Side-chain replacements in an antibody Fv against a DUF6894 family protein

The surface covered by the binder combines an acidic helix, a hydrophobic patch and neighboring loops on a DUF6894 family protein from an unclassified Methylobacterium. All structures and binding outcomes here come from prediction rather than experiment.

Target sequence: MSERFYFDLTNGLSTISDEVGVSAIDLDDAIRQAGEALAEMREDNELANDADQWMMIIRNASGKTVRVLPVIPRDPAAAMAS

Starting Fv: VH: QVQLVESGPGLVQPSQSLSITCTVSGFTLSKHDIHWVRQSPGKGLEWLGVIWKDGSTYYNAAFISRLSITKDNSKSQVFFKMNSLQPNDTAVYYCDRRSILLFLGVYWGQGTLVTVSA VL: DVLMTQSPLSLPVSLGDQASISCRSSQTLLDSDGYNSLEWYLQKPGQSPKLLIYKAAYRVYGVPDRFSGSGSGTDFTLKISRVEAEDLGVYYCFQTLQYPYTFGGGTKLEIK

In silico complex, binder last:
């Protein structure tokens, strides 16, 4: 049996609500799927050229926020390079 | 910026093979599925097949006997080959990549026109 | 194969009109999660298709809210509440429930 999780995007001013969500075995699986989506969005440069800092909000089926992840993570490669 | 660009021969003689290259940039090809679609005046939009991230494929049964999709992840290229072209294969051929979160949309190439002469 | 039938083939409108486009599938598009695997695309002249609506009813980011999708099972409708010039082109429905994925024949939205 699977659970449903939703991956909303927000910058504090606007929210893109995930109305469909994904099926996941559990929260760990939902976080893995979110990580794949975040990696894709980062490669795609989605929302990255906005002045705003976008975050992904993972919600469970009851609407409760269970994780908040930055769409564009802090740049550890730039920190290591400098 | 995600980009897909189809490159094809333009004109093909009847019974010859068609080879189209979809060159992608702005994302890692080995992590995504790539779909192929064509558009012709007679049949509109037709889904032709998909190459999944792991390299396996699924073809529309109407084309399976003459269609081969392969890729080279290191070159960021997907290769579309279709044999035995006839005039009704004249179409614009597209590759596309769907976002994991579909509310972010689908990326399409600009398409390449292939004309099969009479 | 799932046959997708659109009507009308051509829909002439005046700017500001409401437009309504029908799509019917030969089989239900309802997936095991209770969502319909139905998409709506707009193709403007000289352009690639652009996804507007996914899962029958949900707008892609950036699509104006004058576009709405509805329906379930085998009958689906795309509505445009107030047609603007940028909305002109050909609309396609597309099912992704089962292979081969299939498109409808298109509905051309044009100025009368």
């Amino acid at each position: 049996m699977s659970e449903r999780f939703y991956f909303d995007l927000t910058n504090g001013l606007s929210t893109i609500s995930d109305e469909v969500g994904v099926s996941a075995i559990d929260l760990d699986d939902a976080i893995r799927q979110a990580g794949e989506a975040l990696a894709e969005m980062r490669e795609d440069n989605e929302l990255a050229n906005d002045a705003d800092q976008w975050m992904m909000i993972i919600r469970n089926a009851s609407g409760k926020t269970v994780r908040v992840l930055p769409v564009i993570p802090r740049d550890p490669a730039a920190a290591m390079a400098s | 910026q995600v980009q897909l660009v189809e490159s094809g021969p333009g004109l093909v003689q009847p019974s010859q093979s068609l080879s189209i290259t979809c060159t992608v940039s702005g994302f890692t090809l080995s992590k995504h599925d790539i779909h192929w679609v064509r558009q012709s005046p007679g049949k509109g939009l037709e889904w032709l097949g998909v190459i999944w991230k792991d390299g396996s494929t699924y073809y529309n049964a109407a084309f399976i006997s003459r269609l081969s999709i392969t890729k080279d992840n290191s070159k960021s290229q997907v290769f579309f080959k279709m044999n035995s072209l006839q005039p009704n294969d004249t179409a614009v051929y597209y590759c596309d990549r769907r976002s994991i979160l579909l509310f972010l949309g689908v990326y399409w190439g600009q398409g390449t026109l292939v004309t099969v002469s009479a | 194969d799932v046959l997708m039938t659109q009507s009308p083939l051509s829909l002439p409108v005046s700017l500001g009109d409401q437009a309504s486009i029908s799509c019917r599938s030969s089989q239900t598009l309802l997936d095991s999660d209770g969502y319909n695997s139905l998409e709506w695309y707009l193709q403007k002249p000289g352009q690639s298709p652009k996804l507007l609506i996914y899962k029958a009813a949900y707008r892609v980011y950036g699509v104006p809210d004058r576009f709405s999708g509805s329906g379930s099972g085998t009958d689906f409708t795309l509505k445009i509440s107030r047609v603007e010039a940028e909305d002109l082109g050909v609309y396609y429905c597309f099912q992704t429930l089962q292979y081969p994925y299939t498109f409808g024949g298109g509905t051309k939205l044009e100025i009368k």

Binder residues are marked HC (heavy chain) or LC (light chain) and numbered sequentially along each chain; unmarked residues belong to the target. Initially, CDR-H1 and CDR-H3 meet the helix around E40, CDR-H3 also reaches the hydrophobic patch around F7 and L9, and the LC covers R4 and the loop from I16 to V20. Each variant is built on and compared with the current lead, the best design so far.

1. The first variant makes two CDR-H3 replacements, HC I100L and HC F103Y. The isoleucine packs against E36, A37 and E40, and the phenylalanine against L9, I16 and D18. The pair leaves the predicted hold on the target tighter and becomes the current lead. HC L100 gives up A37 but keeps a backbone hydrogen bond to E40. HC Y103 retains the ring contacts and hydrogen-bonds to the F7 backbone, a plausible benefit, although neither replacement is tested alone.

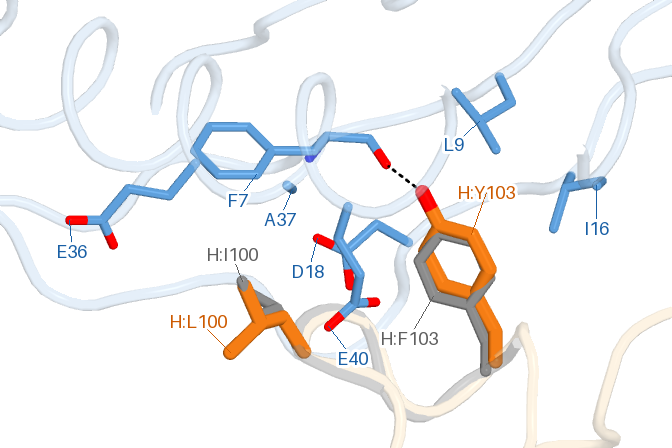
HC I100L and HC F103Y near F7, L9, I16, D18, E36, A37 and E40, with old side chains gray, new ones orange and target residues blue. Each close-up shows one of several predicted models, with close polar atoms joined by dashes; the text follows the consensus of the predictions, so the two can differ.

2. HC F27L alters a CDR-H1 ring that grazes E43 and D44, while HC L100A shortens the side chain lying on E36 and E40. For predicted binding, the combination is strongly detrimental. HC L27 remains peripheral, and HC A100 keeps only the backbone hydrogen bond. Lost packing on the helix is a likely contributor.

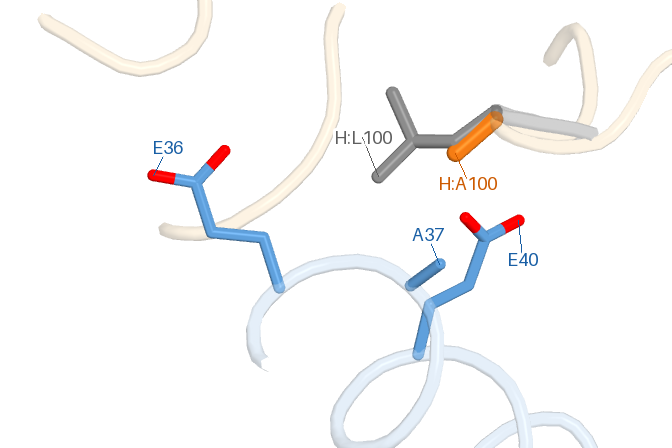
HC L100A beside E36, A37 and E40.

3. HC F27H and HC Y103H put histidine at the edge of the helix and in place of the tyrosine spanning F7, L9, I16 and D18. In this model, the binder appears much worse at binding. HC H27 only brushes E43. HC H103 loses L9 and the F7 hydrogen bond, suggesting that the smaller, more polar ring fills this site poorly.

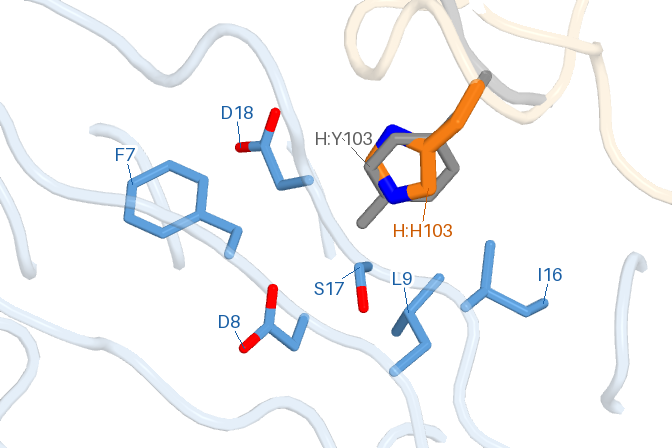
HC Y103H near F7, L9, I16 and D18.

4. HC L100E replaces the leucine on E36 and E40, and LC Y58W enlarges a CDR-L2 ring resting on E19 and V20. The computed effect is highly unfavorable. HC E100 reaches A37 but brings negative charge close to both helix glutamates, which probably repel it. LC W58 loses V20, and the contacts of HC L101 with F7 and HC Y107 with E46 disappear.

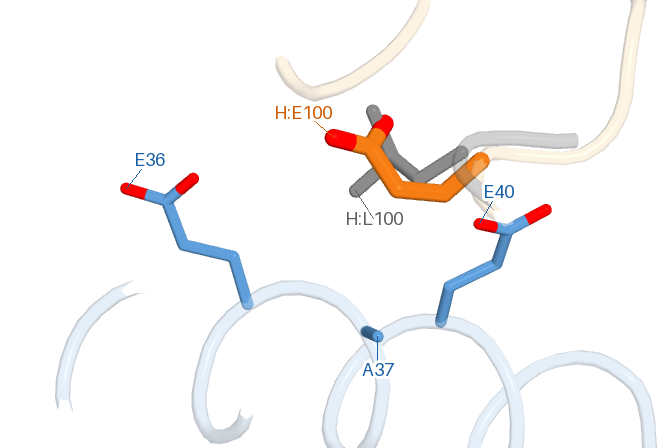
HC L100E beside E36, A37 and E40.

5. LC D33W removes a CDR-L1 salt bridge with R4, and LC Y58K replaces the ring on E19 and V20. With these replacements, the modelled complex seems far more loosely bound. No reliable pose emerges, so new contacts cannot be described. Giving up both a charge pair and aromatic packing may undermine the LC footing.

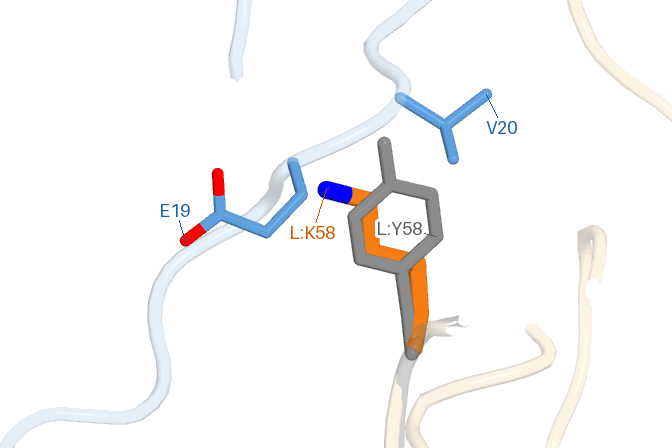
LC Y58K near E19 and V20, with the variant overlaid on the earlier design's pose.

6. HC F27R changes the ring near E43 and D44, and HC L101S changes a CDR-H3 leucine packed against F7 and A37. Compared with the current lead, the pair is predicted to reduce affinity. HC R27 finds no stable partner, and HC T28 loses its hydrogen bonds to E43. HC S101 only skims the helix, probably being too small and polar to cover F7.

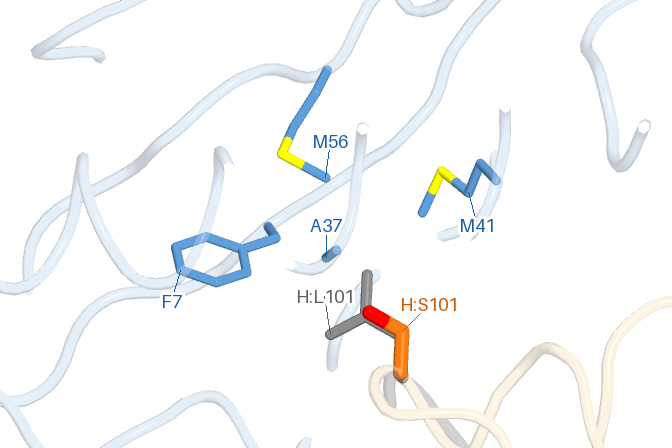
HC L101S near F7, A37 and M41.

7. HC L101F and HC Y103L exchange aliphatic and aromatic character between the leucine on F7 and A37 and the tyrosine on F7, L9, I16 and D18. The exchange leaves the predicted hold much looser. HC F101 contacts F7, L9, D18 and M41, whereas HC L103 retains only I16. The relocated ring apparently cannot compensate for the tyrosine.

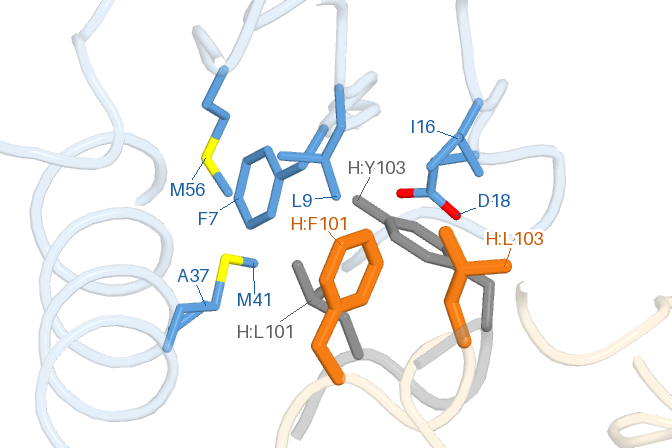
HC L101F and HC Y103L among F7, L9, I16, D18, A37 and M41.

8. HC F27I and HC L101V introduce beta-branched side chains where phenylalanine grazes E43 and D44 and leucine meets F7 and A37. For modelled binding, this is markedly detrimental. HC I27 packs on E43, but HC V101 keeps only A37, probably lacking the reach for F7. HC Y107 also loses its hydrogen bond to E46.

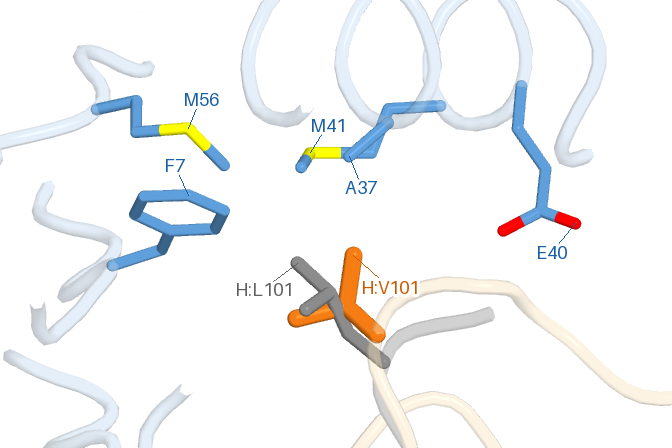
HC L101V near F7, A37 and M41.

9. LC Y54K replaces a framework tyrosine on V20, and LC Y58D replaces its neighbor on E19 and V20. In this model, the variant appears to bind far less well, and its placement is too uncertain to assign contacts. Charged groups are probably poor covers for V20, and the aspartate could repel E19.

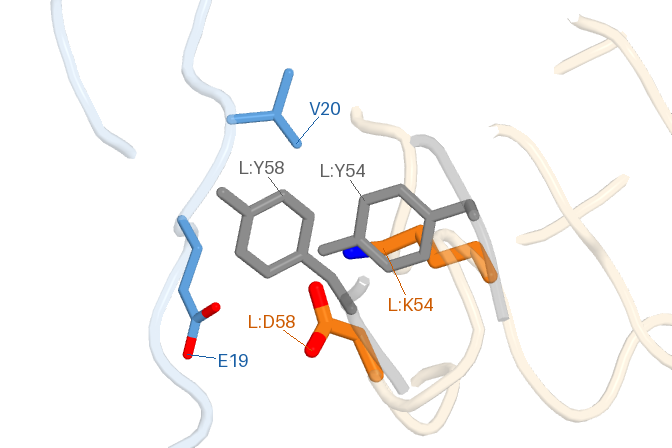
LC Y54K and LC Y58D near E19 and V20.

10. HC Y103F removes the hydroxyl bonded to the F7 backbone. LC Y35L replaces a CDR-L1 tyrosine that packs on R4 and V20 and hydrogen-bonds to the E19 and V20 backbone. The predicted result is very unfavorable. HC F103 preserves the ring packing, while LC L35 loses its hydrogen bonding and scarcely reaches R4 or V20. That broader loss suggests the LC replacement matters more.

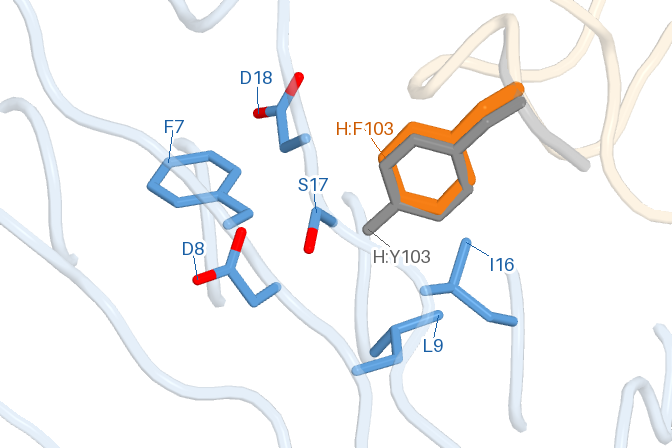
HC Y103F near F7, L9, I16 and D18.

11. HC H32R replaces a CDR-H1 histidine that packs against and hydrogen-bonds to E40, and HC L101I reshapes the leucine on F7 and A37. With both, the computed complex seems much more loosely bound. HC R32 forms a salt bridge with E40, but HC I101, like valine, keeps only A37. Branching near the backbone may hinder access to F7.

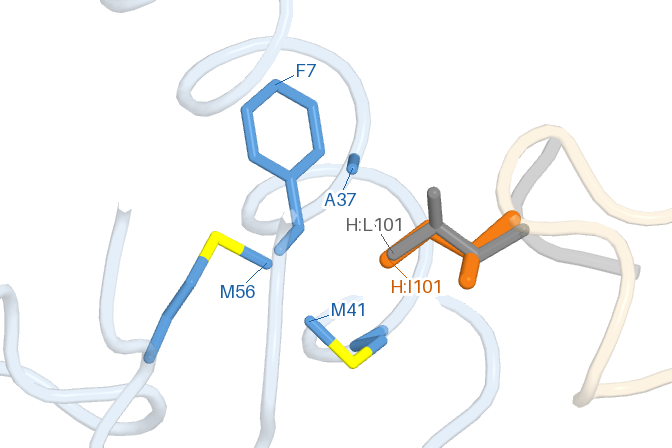
HC L101I near F7, A37 and M41.

12. HC L100M changes the leucine on E36 and E40, and HC Y103E changes the tyrosine spanning F7, L9, I16 and D18. The pair is predicted to reduce affinity sharply. HC M100 packs on E36 and A37. HC E103 keeps only its I16 packing and sits close to D18, while HC L101 loses F7. Repulsion and lost hydrophobic cover probably both contribute.

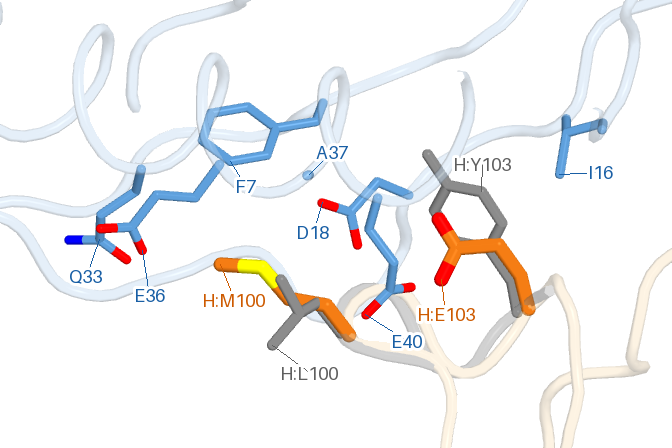
HC L100M and HC Y103E near F7, I16, D18, E36, A37 and E40.

13. HC L101F enlarges the leucine on F7 and A37, and HC Y107R replaces a CDR-H3 tyrosine that packs on and hydrogen-bonds to E46. Together they leave the modelled hold far looser. HC F101 keeps F7 and A37 and adds V22, and HC R107 forms a salt bridge with E46. These contacts do not explain the decline.

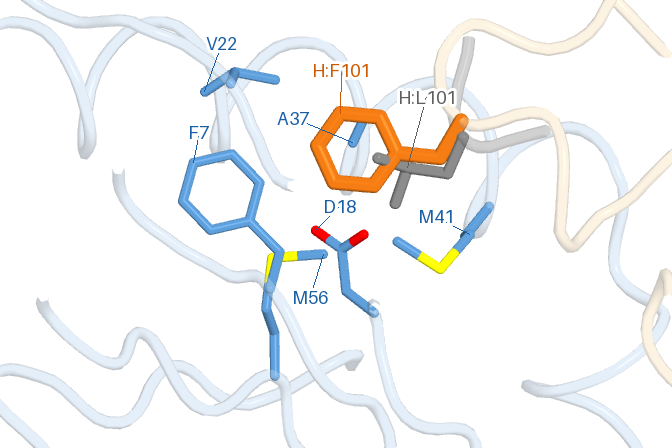
HC L101F near F7, V22 and A37.

14. HC S99R and HC L102G change a CDR-H3 serine that grazes E40 and a leucine with no consistent target contact. For predicted binding, the pair is beneficial, and it becomes the current lead. HC R99 forms a salt bridge with E46, while HC G102 stays clear of the target. HC H32 gains a hydrogen bond to E43, and HC L101 reaches M41. The added charge pair may help, as may glycine's backbone freedom, but their effects are not separated.

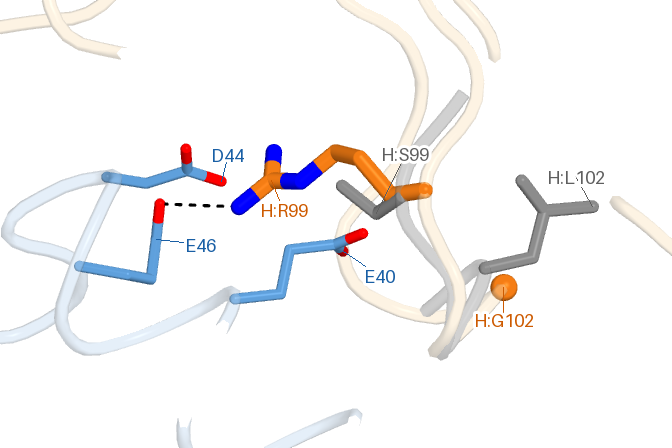
HC S99R and HC L102G with E40, D44 and E46.

15. HC L100I and HC Y103F restore the starting residues in place of the leucine on E36 and E40 and the tyrosine bonded to F7. In this model, the binder appears about as good at binding as the current lead, which is retained. HC I100 regains A37, HC F103 keeps its packing without the hydrogen bond, and HC L101 loses M41. The hydroxyl thus seems dispensable in this setting.

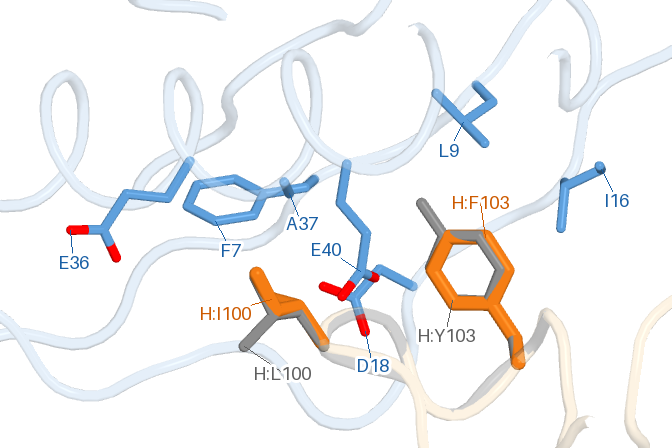
HC L100I and HC Y103F near F7, L9, I16, D18, E36, A37 and E40.

16. HC F27V replaces a ring now packed on E43, and HC L101F replaces the leucine on F7, A37 and M41. The computed effect is unfavorable. HC V27 shifts to E40, and HC T28 loses its hydrogen bonds to E43. HC F101 gains V22 and M56 but loses M41. Disturbance of CDR-H1 or a poorer fit of the larger ring could outweigh the gains, which include a salt bridge from HC R99 to E40.

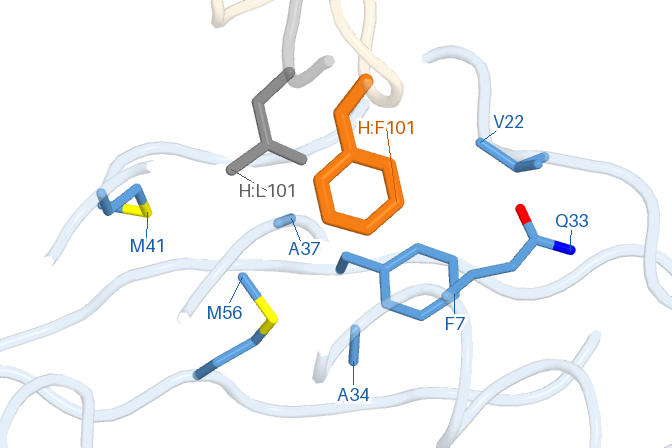
HC L101F near F7, V22, A37, M41 and M56.

The best design overall is variant 14, carrying HC S99R, I100L, L102G and F103Y. It is predicted to bind far better than the starting Fv, with a confidently modelled interface.

Final Fv: VH: QVQLVESGPGLVQPSQSLSITCTVSGFTLSKHDIHWVRQSPGKGLEWLGVIWKDGSTYYNAAFISRLSITKDNSKSQVFFKMNSLQPNDTAVYYCDRRRLLGYLGVYWGQGTLVTVSA VL: DVLMTQSPLSLPVSLGDQASISCRSSQTLLDSDGYNSLEWYLQKPGQSPKLLIYKAAYRVYGVPDRFSGSGSGTDFTLKISRVEAEDLGVYYCFQTLQYPYTFGGGTKLEIK

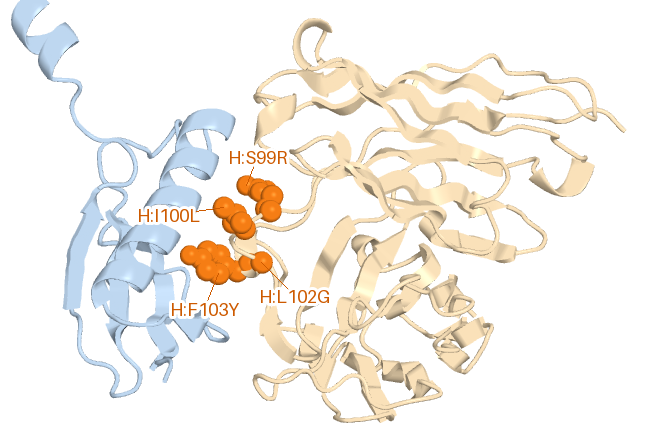
The final complex, with the target pale blue, the binder pale orange and side chains that differ from the start shown as orange spheres.

Because every variant pairs two replacements, preferences at single positions remain inferences. On the hydrophobic patch, the predictions favor leucine or isoleucine at HC 100 against the helix, leucine at HC 101 reaching F7, and tyrosine or phenylalanine at HC 103 over L9, I16 and D18. Along the acidic edge, they favor HC R97 facing E40 and D44 and HC R99 facing E46, the latter tested only with HC G102. HC T28, H32 and Y107 supply hydrogen bonds there. On the LC, they favor keeping D33 opposite R4 and tyrosines at 35, 54 and 58 around V20.

The models argue against acidic side chains at HC 100 or 103, smaller, beta-branched or aromatic substitutes for HC L101, and charged replacements for the LC tyrosines. Every variant replacing HC F27 also fares worse despite that ring's modest contact. A new salt bridge is no guarantee of predicted improvement; the favored design adds one while preserving the hydrophobic packing.